A phenylalanine set among glutamates and an aspartate marks this binding site on a RiboL-PSP-HEPN domain-containing protein from Gammaproteobacteria. Facing it is a 94-residue minibinder.

Target sequence: MPSKVAFSNDHSNLEDIEEYYFDSELALQQYFLSSEVPAKFIGCSLSMLQEELKDRTESLDRMCSLEILATLEARFRVDYLVRCQKKKRDVFSKKLRAIYRKKENQASLVDDIISTWRREHPEHKARLDSFQGALDYRNWLAHGRYWQPKKMPHLSRYDYLFLYSLADDILGNIELLES

Starting binder: SDNFNITPEERADKIETLELIKKRLKKRASKKDFERIKDALRQAREFLDRGGITNEEIDAIVDAAELPEKISQFIKGAGRRRGLGVDAEVLLSN

Modelled complex:
């Protein structure tokens, strides 16, 4: 007998993240590049202010990037649960349900859900491979960045600009069911 | 085209940056401003096709497009963060 899990609608959506990022990036530039030096930084050289702006912009980028990835994960997990619990009859949903019978809510996002999408929808392989690369980057971010990945050629490649575009592409081209 | 020495992979990454900027601003700019954005990005692409682009050239292209300051600063900032251009000083030190 299948267990039902209550769906959540608490996750961010892509447009809210984008609005926050756009406004916040501009506010940081105005804060540091206006003619009035912020009181906290009186006495700092221009070079020191520019380095602080850079550091804060990178922090904003990382935080918003994590939110994008969380939003994508939530969308894939909701789709999986909808197809499994509402017993959708298409062949793809049946393949996800075979996983659900064994793992239910404990299915791996990468090894079970994305892997099945990639196998059953080869037209989406490139965007799903990019999403998996972004999830590997998220794991590095979530562990506090305490070591430098030796084989990650350009960490800046998974910046907010790239991840927003990836998320918009995924959500616009992959039909993910919602509650 | 003289001093940039960018690899085909690096050039592809810079071209991707232009496309990412365009896609992001499509939803946020007016139709009039978006046509100016596309033209500015096309000009930057032409520099990349000839070998590369400096940050000073990006700034000049963006300034000439007469865009709202928010959009101008976004393009310049995104370009610098992704290494779209190089500083002209670096080219002279080659």
């Amino acid at each position: 007998m299948p267990s039902k899990v209550a769906f959540s609608n608490d996750h961010s959506n892509l447009e809210d993240i984008e609005e926050y990022y756009f406004d916040s990036e501009l506010a940081l530039q105005q804060y540091f590049l206006s003619s009035e030096v912020p009181a906290k930084f009186i006495g700092c050289s221009l070079s020191m202010l520019q380095e602080e702006l850079k550091d804060r912009t990178e922090s904003l980028d990382r935080m918003c990037s994590l939110e994008i990835l969380a939003t994508l994960e939530a969308r894939f997990r909701v789709d999986y649960l909808v197809r499994c619990q509402k017993k959708k009859r298409d062949v793809f949903s049946k393949k996800l349900r075979a996983i659900y019978r064994k793992k239910e809510n404990q299915a791996s996002l990468v090894d079970d859900i994305i892997s099945t999408w990639r196998r059953e929808h080869p037209e989406h392989k490139a965007r799903l491979d990019s999403f998996q690369g972004a999830l590997d980057y998220r794991n590095w971010l979530a562990h506090g960045r305490y070591w430098q990945p030796k084989k990650m050629p350009h960490l800046s490649r998974y910046d907010y600009l790239f991840l927003y575009s990836l998320a918009d592409d995924i959500l616009g081209n992959i039909e993910l069911l919602e509650s | 085209s003289d001093n940039f020495n960018i690899t085909p992979e690096e050039r592809a990454d810079k071209i991707e940056t232009l496309e990412l900027i365009k896609k992001r601003l499509k939803k946020r700019a007016s139709k009039k401003d978006f046509e100016r954005i596309k033209d500015a990005l096309r000009q930057a692409r032409e520099f990349l096709d000839r070998g590369g682009i400096t940050n000073e050239e990006i700034d000049a292209i963006v300034d000439a497009a007469e865009l709202p300051e928010k959009i101008s600063q976004f393009i310049k900032g995104a370009g610098r963060r992704r290494g779209l251009g190089v500083d002209a000083e670096v080219l002279l030190s080659n």

Each trial makes one mutation in the parent, the best binder so far. Nothing here is measured in a lab: both the structures and the outcomes are computed predictions.

Trial 1. Binder Phe74, on helix 4, rests against target Leu161. Does Phe74→His impair binding?

Prediction: No, it greatly improves predicted binding, and this variant becomes the parent. Histidine lies against target Phe22 and Glu25 and hydrogen-bonds to the latter, while binder Arg24 gains contacts with target Tyr21 and Glu25. A ring that can donate a hydrogen bond probably suits this partly aromatic, partly acidic patch.

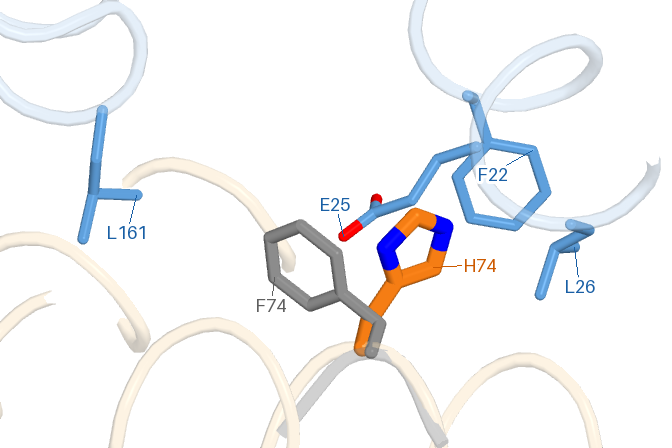
Phe74→His near target Phe22, Glu25 and Leu161, with the old side chain gray, the new one orange and target residues blue. In every panel, a dashed line is a polar contact in that particular model; only those that persist from model to model count as bonds in the text.

Trial 2. On helix 1, binder Leu20 nestles against target Leu161 and Phe162. Evaluate Leu20→Ile: better binder, worse binder, or equivalent?

Prediction: A much worse binder in the model. Isoleucine keeps target Leu161 but trades Phe162 for Ser165. Branching closer to the backbone may spoil the hydrophobic fit.

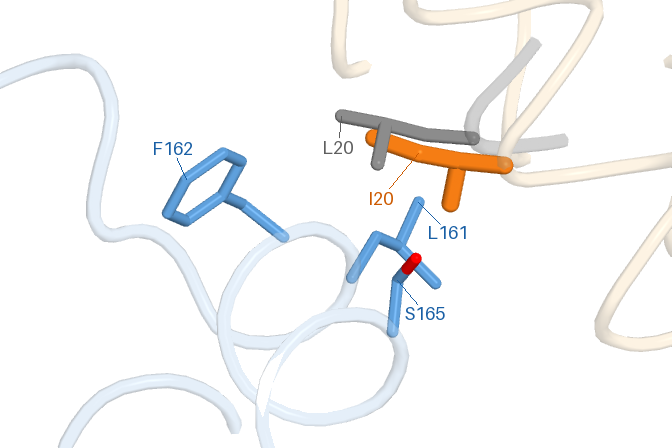
Leu20→Ile beside target Leu161, Phe162 and Ser165.

Trial 3. Binder His74 touches target Phe22 and hydrogen-bonds to Glu25. Is the binder improved by His74→Tyr?

Prediction: It appears not; modelled binding worsens sharply. Tyrosine touches both residues but loses the hydrogen bond, suggesting that the donor's exact placement matters.

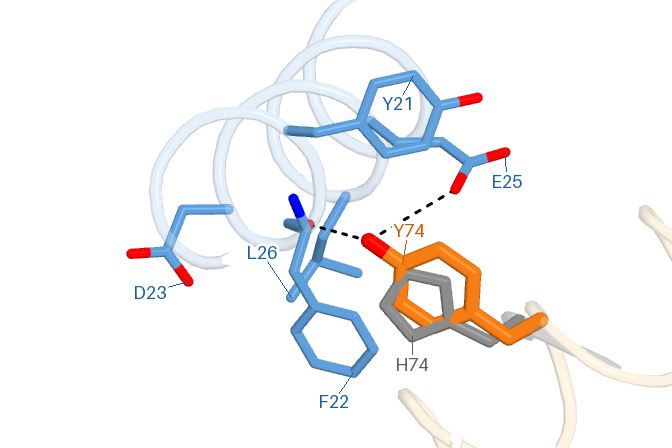
His74→Tyr with target Tyr21, Phe22 and Glu25.

Trial 4. Binder Arg82, on helix 4, forms a salt bridge with target Asp159 and a hydrogen bond to the backbone of target Arg157. So with Arg82→Glu, does binding go down?

Prediction: Yes, predicted binding drops steeply. The model cannot place this variant reliably, plausibly because glutamate would repel the aspartate and cannot donate that hydrogen bond.

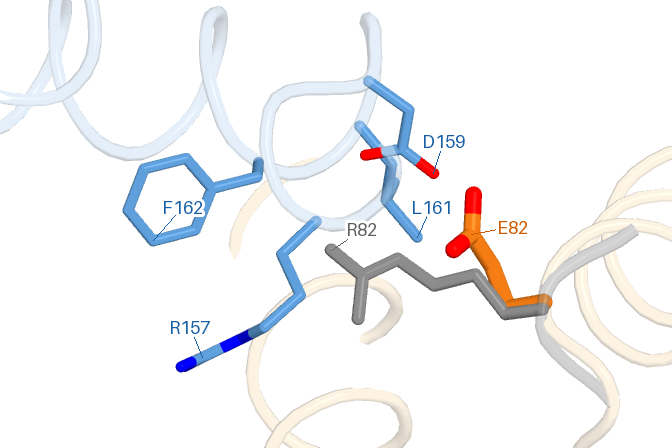
Arg82→Glu laid onto the parent's pose, near target Arg157 and Asp159.

Trial 5. Binder Arg28, on helix 1, pairs with target Glu19 and leans on Phe22. Is Arg28→Leu deleterious to binding?

Prediction: Yes, it is computed to be deleterious. Leucine touches target Glu18 and Phe22 but cannot form a salt bridge, and binder Arg24 loses its own bridge to target Glu25. The missing charge pairs are the likely cost.

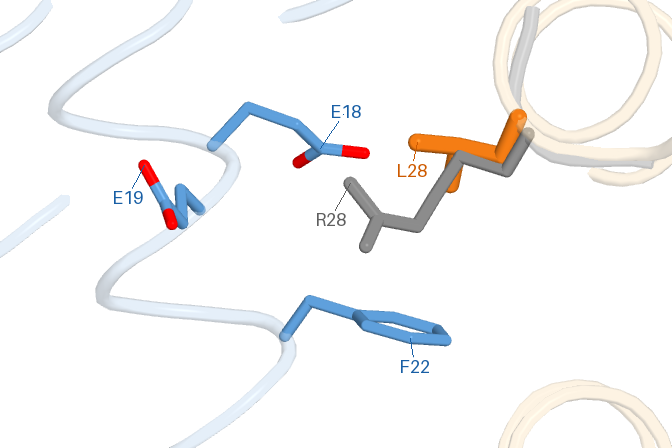
Arg28→Leu beside target Glu18, Glu19 and Phe22.

Trial 6. Binder Ile6 sits in a loop, without lasting target contact. Is binding preserved in the Ile6→Leu variant?

Prediction: Yes, essentially preserved in the model. Leucine finds no steady partner either, and the parent keeps isoleucine.

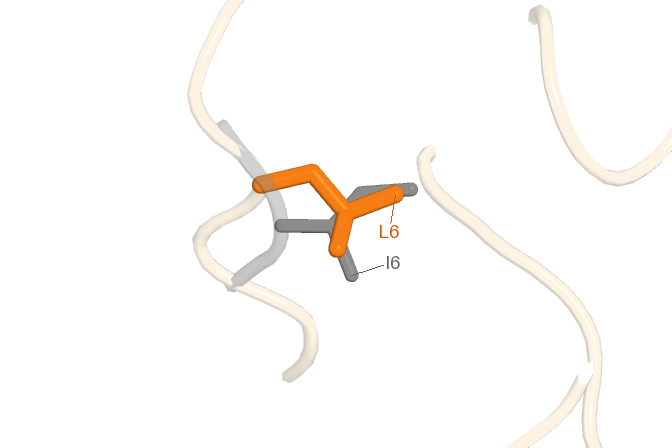
Ile6→Leu, with no target residue near enough to draw.

Trial 7. Binder Arg28 still contacts target Glu19 and Phe22. Does Arg28→Lys impair binding?

Prediction: No; predicted binding is left intact. Lysine stays against target Phe22 and forms a salt bridge with Glu18 instead. Set beside the leucine result, this suggests that positive charge is what counts here. The parent retains arginine.

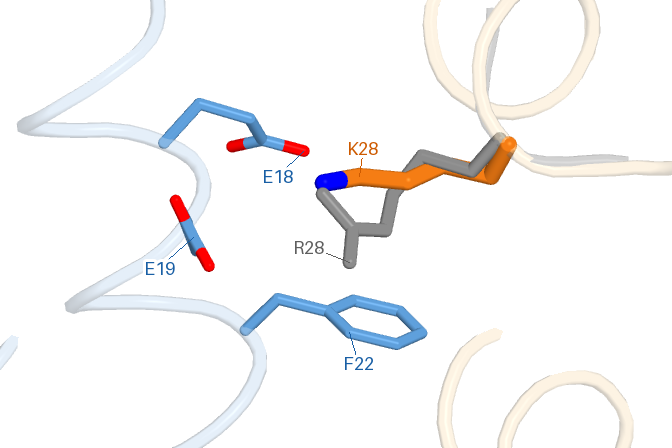
Arg28→Lys beside target Glu18, Glu19 and Phe22.

Trial 8. Binder Glu66 is a loop residue with no steady hold on the target. Does Glu66→Asn make a better binder, a worse one, or an equivalent?

Prediction: A much better binder in the model, and the new parent. Asparagine makes no lasting target contact itself. Elsewhere, binder Lys27 settles against target Tyr164 and Asp168, binder Lys70 pairs with target Glu19, and binder Arg24 loses contacts, including its bridge to target Glu25. Removing a negative charge may ease the approach to an acidic site, but the contacts reveal no direct cause.

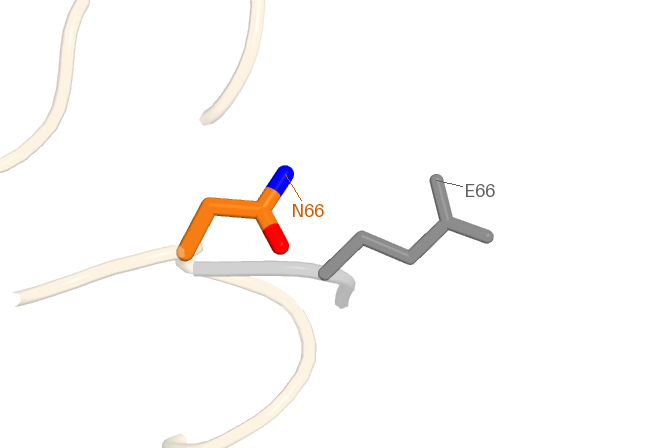
Glu66→Asn, with the old binder laid onto the new pose and no target residue within drawing range.

Trial 9. Binder Arg36, on helix 2, has no regular target partner. Is the binder improved by Arg36→Lys?

Prediction: It appears not; computed binding worsens greatly. Lysine also lacks a partner, yet binder Lys27 loses its packing against target Tyr164 and Asp168, binder Arg28 loses a bridge to target Glu18, and binder Arg24 regains its earlier contacts. The effect seems indirect, and its route is unclear.

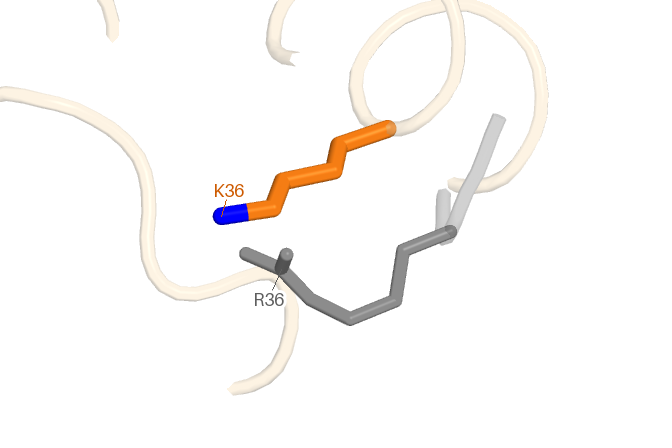
Arg36→Lys, with the parent laid onto the new pose and no target residue close enough to show.

Trial 10. Binder Arg82 holds target Asp159 and the Arg157 backbone. So if we introduce Arg82→Met, does binding go down?

Prediction: Yes, expected binding falls a long way, and no trustworthy pose emerges. Since a neutral replacement fares badly too, the position probably needs arginine's charge and hydrogen bonding.

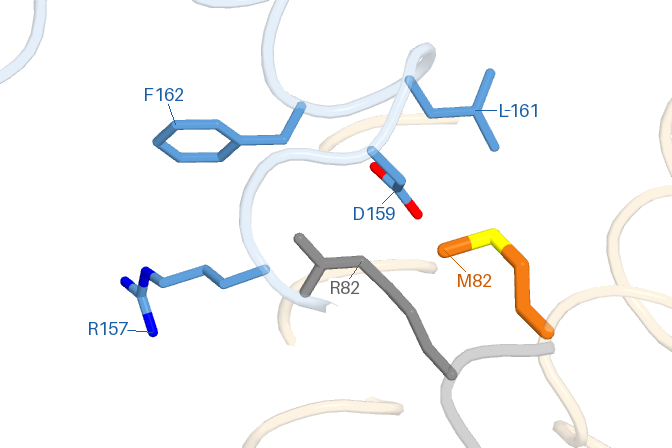
Arg82→Met near target Arg157, Asp159 and Leu161.

Trial 11. In the parent carrying Asn66, binder Arg28 pairs with target Glu18 and touches Phe22. Is Arg28→Leu deleterious in this setting?

Prediction: Yes, strongly deleterious in the model. Leucine touches both residues without the salt bridge, and other links go too, including binder Lys70 to target Glu19 and binder Ile71 to target Phe22. The charge may help align the neighboring interface.

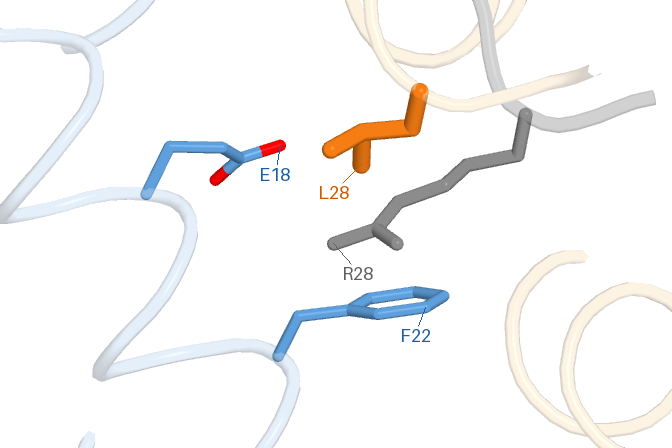
Arg28→Leu near target Glu18 and Phe22, with the parent laid onto the new pose.

Trial 12. Binder Gln43, on helix 2, makes no persistent target contact. Is binding preserved with Gln43→Glu?

Prediction: Yes, predicted binding is essentially preserved. Glutamate is likewise unengaged, and binder Arg24 slips off target Leu161 at little apparent cost. The mutation is not kept.

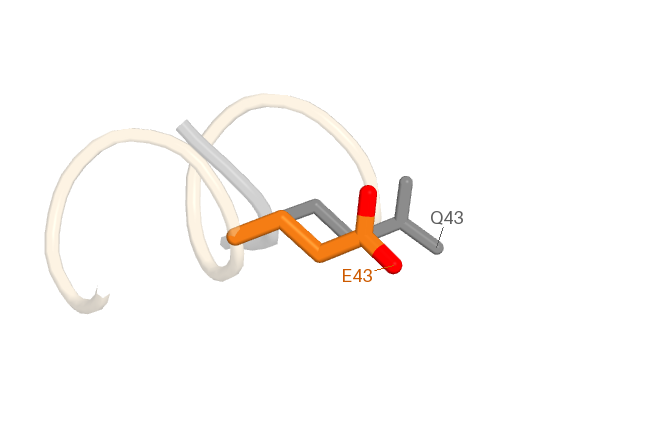
Gln43→Glu, too far from target residues for any to be drawn.

Trial 13. Binder Leu20 still sits against target Leu161 and Phe162. Does Leu20→Met impair binding?

Prediction: Yes, modelled binding is severely impaired. Methionine keeps both contacts and adds target Ser165. Along the same helix, binder Lys23 and Arg24 gain contacts while Lys27 loses its packing and Arg28 its salt bridge. The longer side chain may nudge helix 1 out of its favored position.

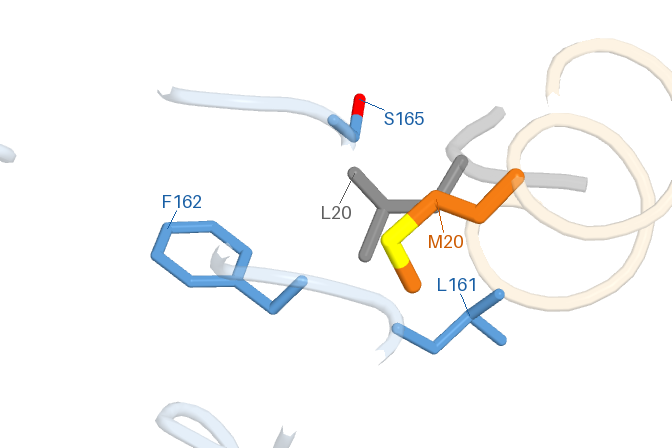
Leu20→Met beside target Leu161, Phe162 and Ser165.

Trial 14. Binder Asn3 lies in a loop and has no stable target contact. Evaluate Asn3→Asp: better binder, worse binder, or equivalent?

Prediction: Equivalent in the model. Aspartate gains no partner, so its charge is probably too remote to matter. The parent is unchanged.

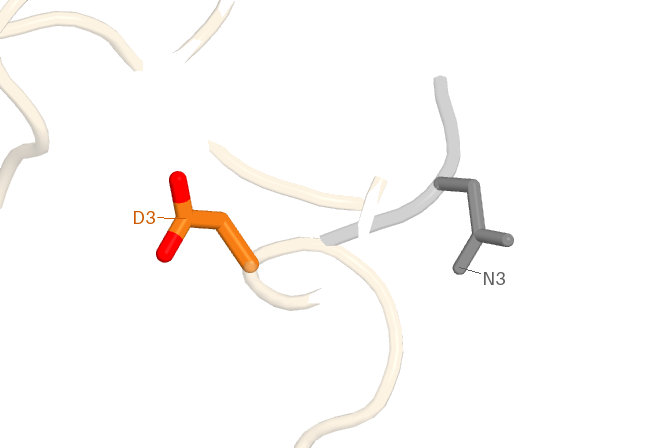
Asn3→Asp, with the parent laid onto the new pose and no target residue in range.

Trial 15. Binder Arg81, on helix 4, forms a salt bridge with target Glu25. Is the binder improved by Arg81→Tyr?

Prediction: It appears not; predicted binding is far worse. Tyrosine lies against target Leu53 and Lys54 instead, the binder shifts, and its Lys27 and Lys70 lose contacts. The bridge likely helps fix the binder's orientation.

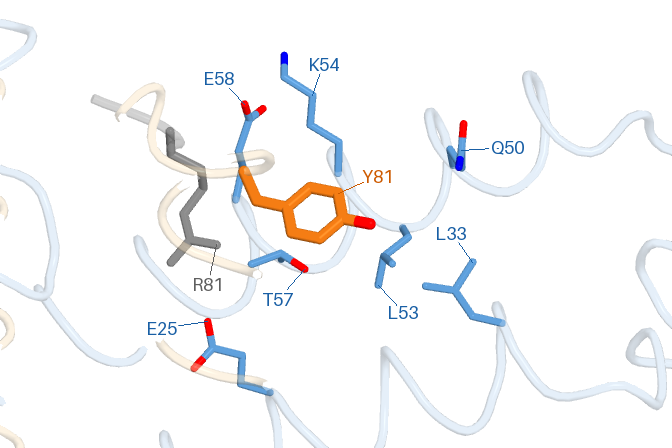
Arg81→Tyr with target Glu25, Leu53, Lys54 and Thr57.

Trial 16. Binder His74 now sits among target Tyr21, Phe22, Glu25 and Tyr160, hydrogen-bonded to the glutamate. So with His74→Phe, does binding go down?

Prediction: Yes, computed binding drops sharply. Phenylalanine keeps only target Phe22, and binder Lys27 and Lys70 lose contacts. As with tyrosine, an aromatic ring seems insufficient without the hydrogen bond.

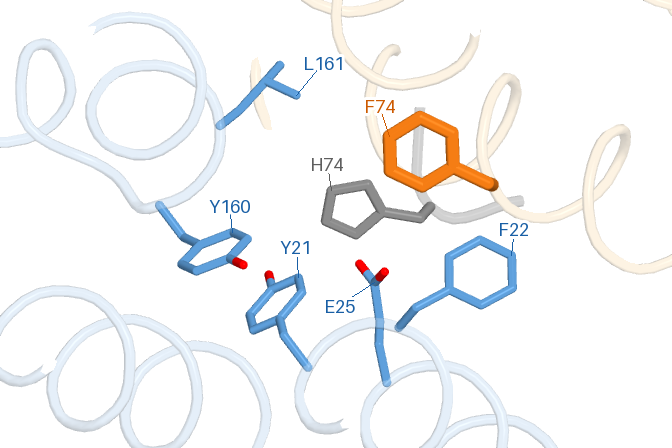
His74→Phe among target Tyr21, Phe22, Glu25 and Tyr160.

Trial 17. Binder Leu20 spans target Leu161 and Phe162. Is Leu20→Ala deleterious to binding?

Prediction: Yes, it is predicted to be highly deleterious. Alanine reaches only target Leu161, and binder Lys27, Lys70 and Ile71 lose contacts. A methyl group is probably too small to cover this hydrophobic patch.

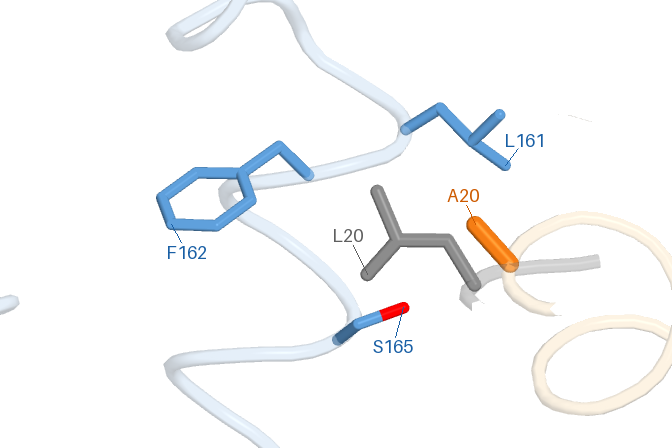
Leu20→Ala beside target Leu161, Phe162 and Ser165.

Trial 18. The parent's Leu20 covers that same pair, target Leu161 and Phe162. Is binding preserved in the Leu20→Arg variant?

Prediction: No, expected binding is greatly reduced. With no dependable pose there are no contacts to read, but a long, charged side chain presumably fits poorly where even other hydrophobic ones struggle.

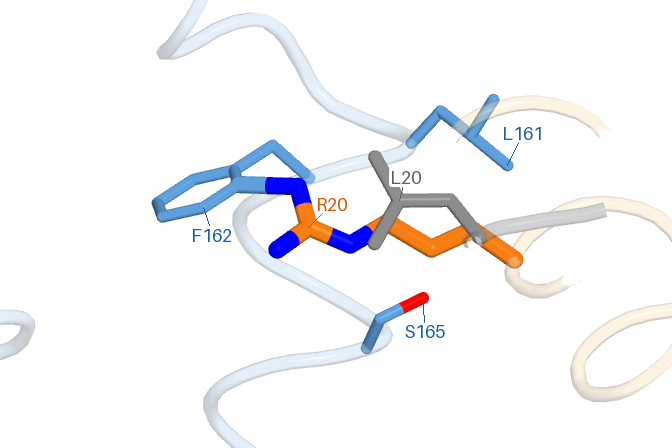
Leu20→Arg with target Leu161, Phe162 and Ser165.

The best design overall carries Glu66→Asn/Phe74→His. It is predicted to bind far better than the starting binder, with a confidently modelled interface.

Final binder: SDNFNITPEERADKIETLELIKKRLKKRASKKDFERIKDALRQAREFLDRGGITNEEIDAIVDAANLPEKISQHIKGAGRRRGLGVDAEVLLSN

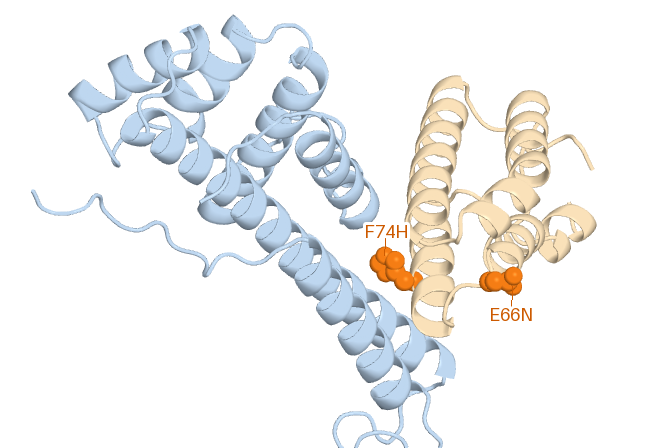
The final complex, with the target pale blue, the binder pale orange and the Glu66→Asn/Phe74→His side chains as orange spheres.

For this target, the predictions favor a precisely fitted center surrounded by positive charge. Binder position 74 does best with histidine, which lies against target Phe22 and its aromatic neighbors while hydrogen-bonding to Glu25. Position 20 does best with leucine over target Leu161 and Phe162.

Around them, the predictions favor binder Arg82 at target Asp159 and the Arg157 backbone, binder Arg81 at target Glu25, and arginine or lysine at binder position 28 near target Glu18 and Glu19. Binder Glu16, Arg24, Lys27 and Lys70 also form modelled salt bridges, though no trial tests them directly. Away from the interface, binder Asn66 is preferred to glutamate and Arg36 to lysine, so a residue without target contacts is not automatically free to change.

The changes to avoid, by these predictions, are phenylalanine or tyrosine at binder position 74, a different size or shape at 20, and loss of the positive charge at 28, 81 or 82.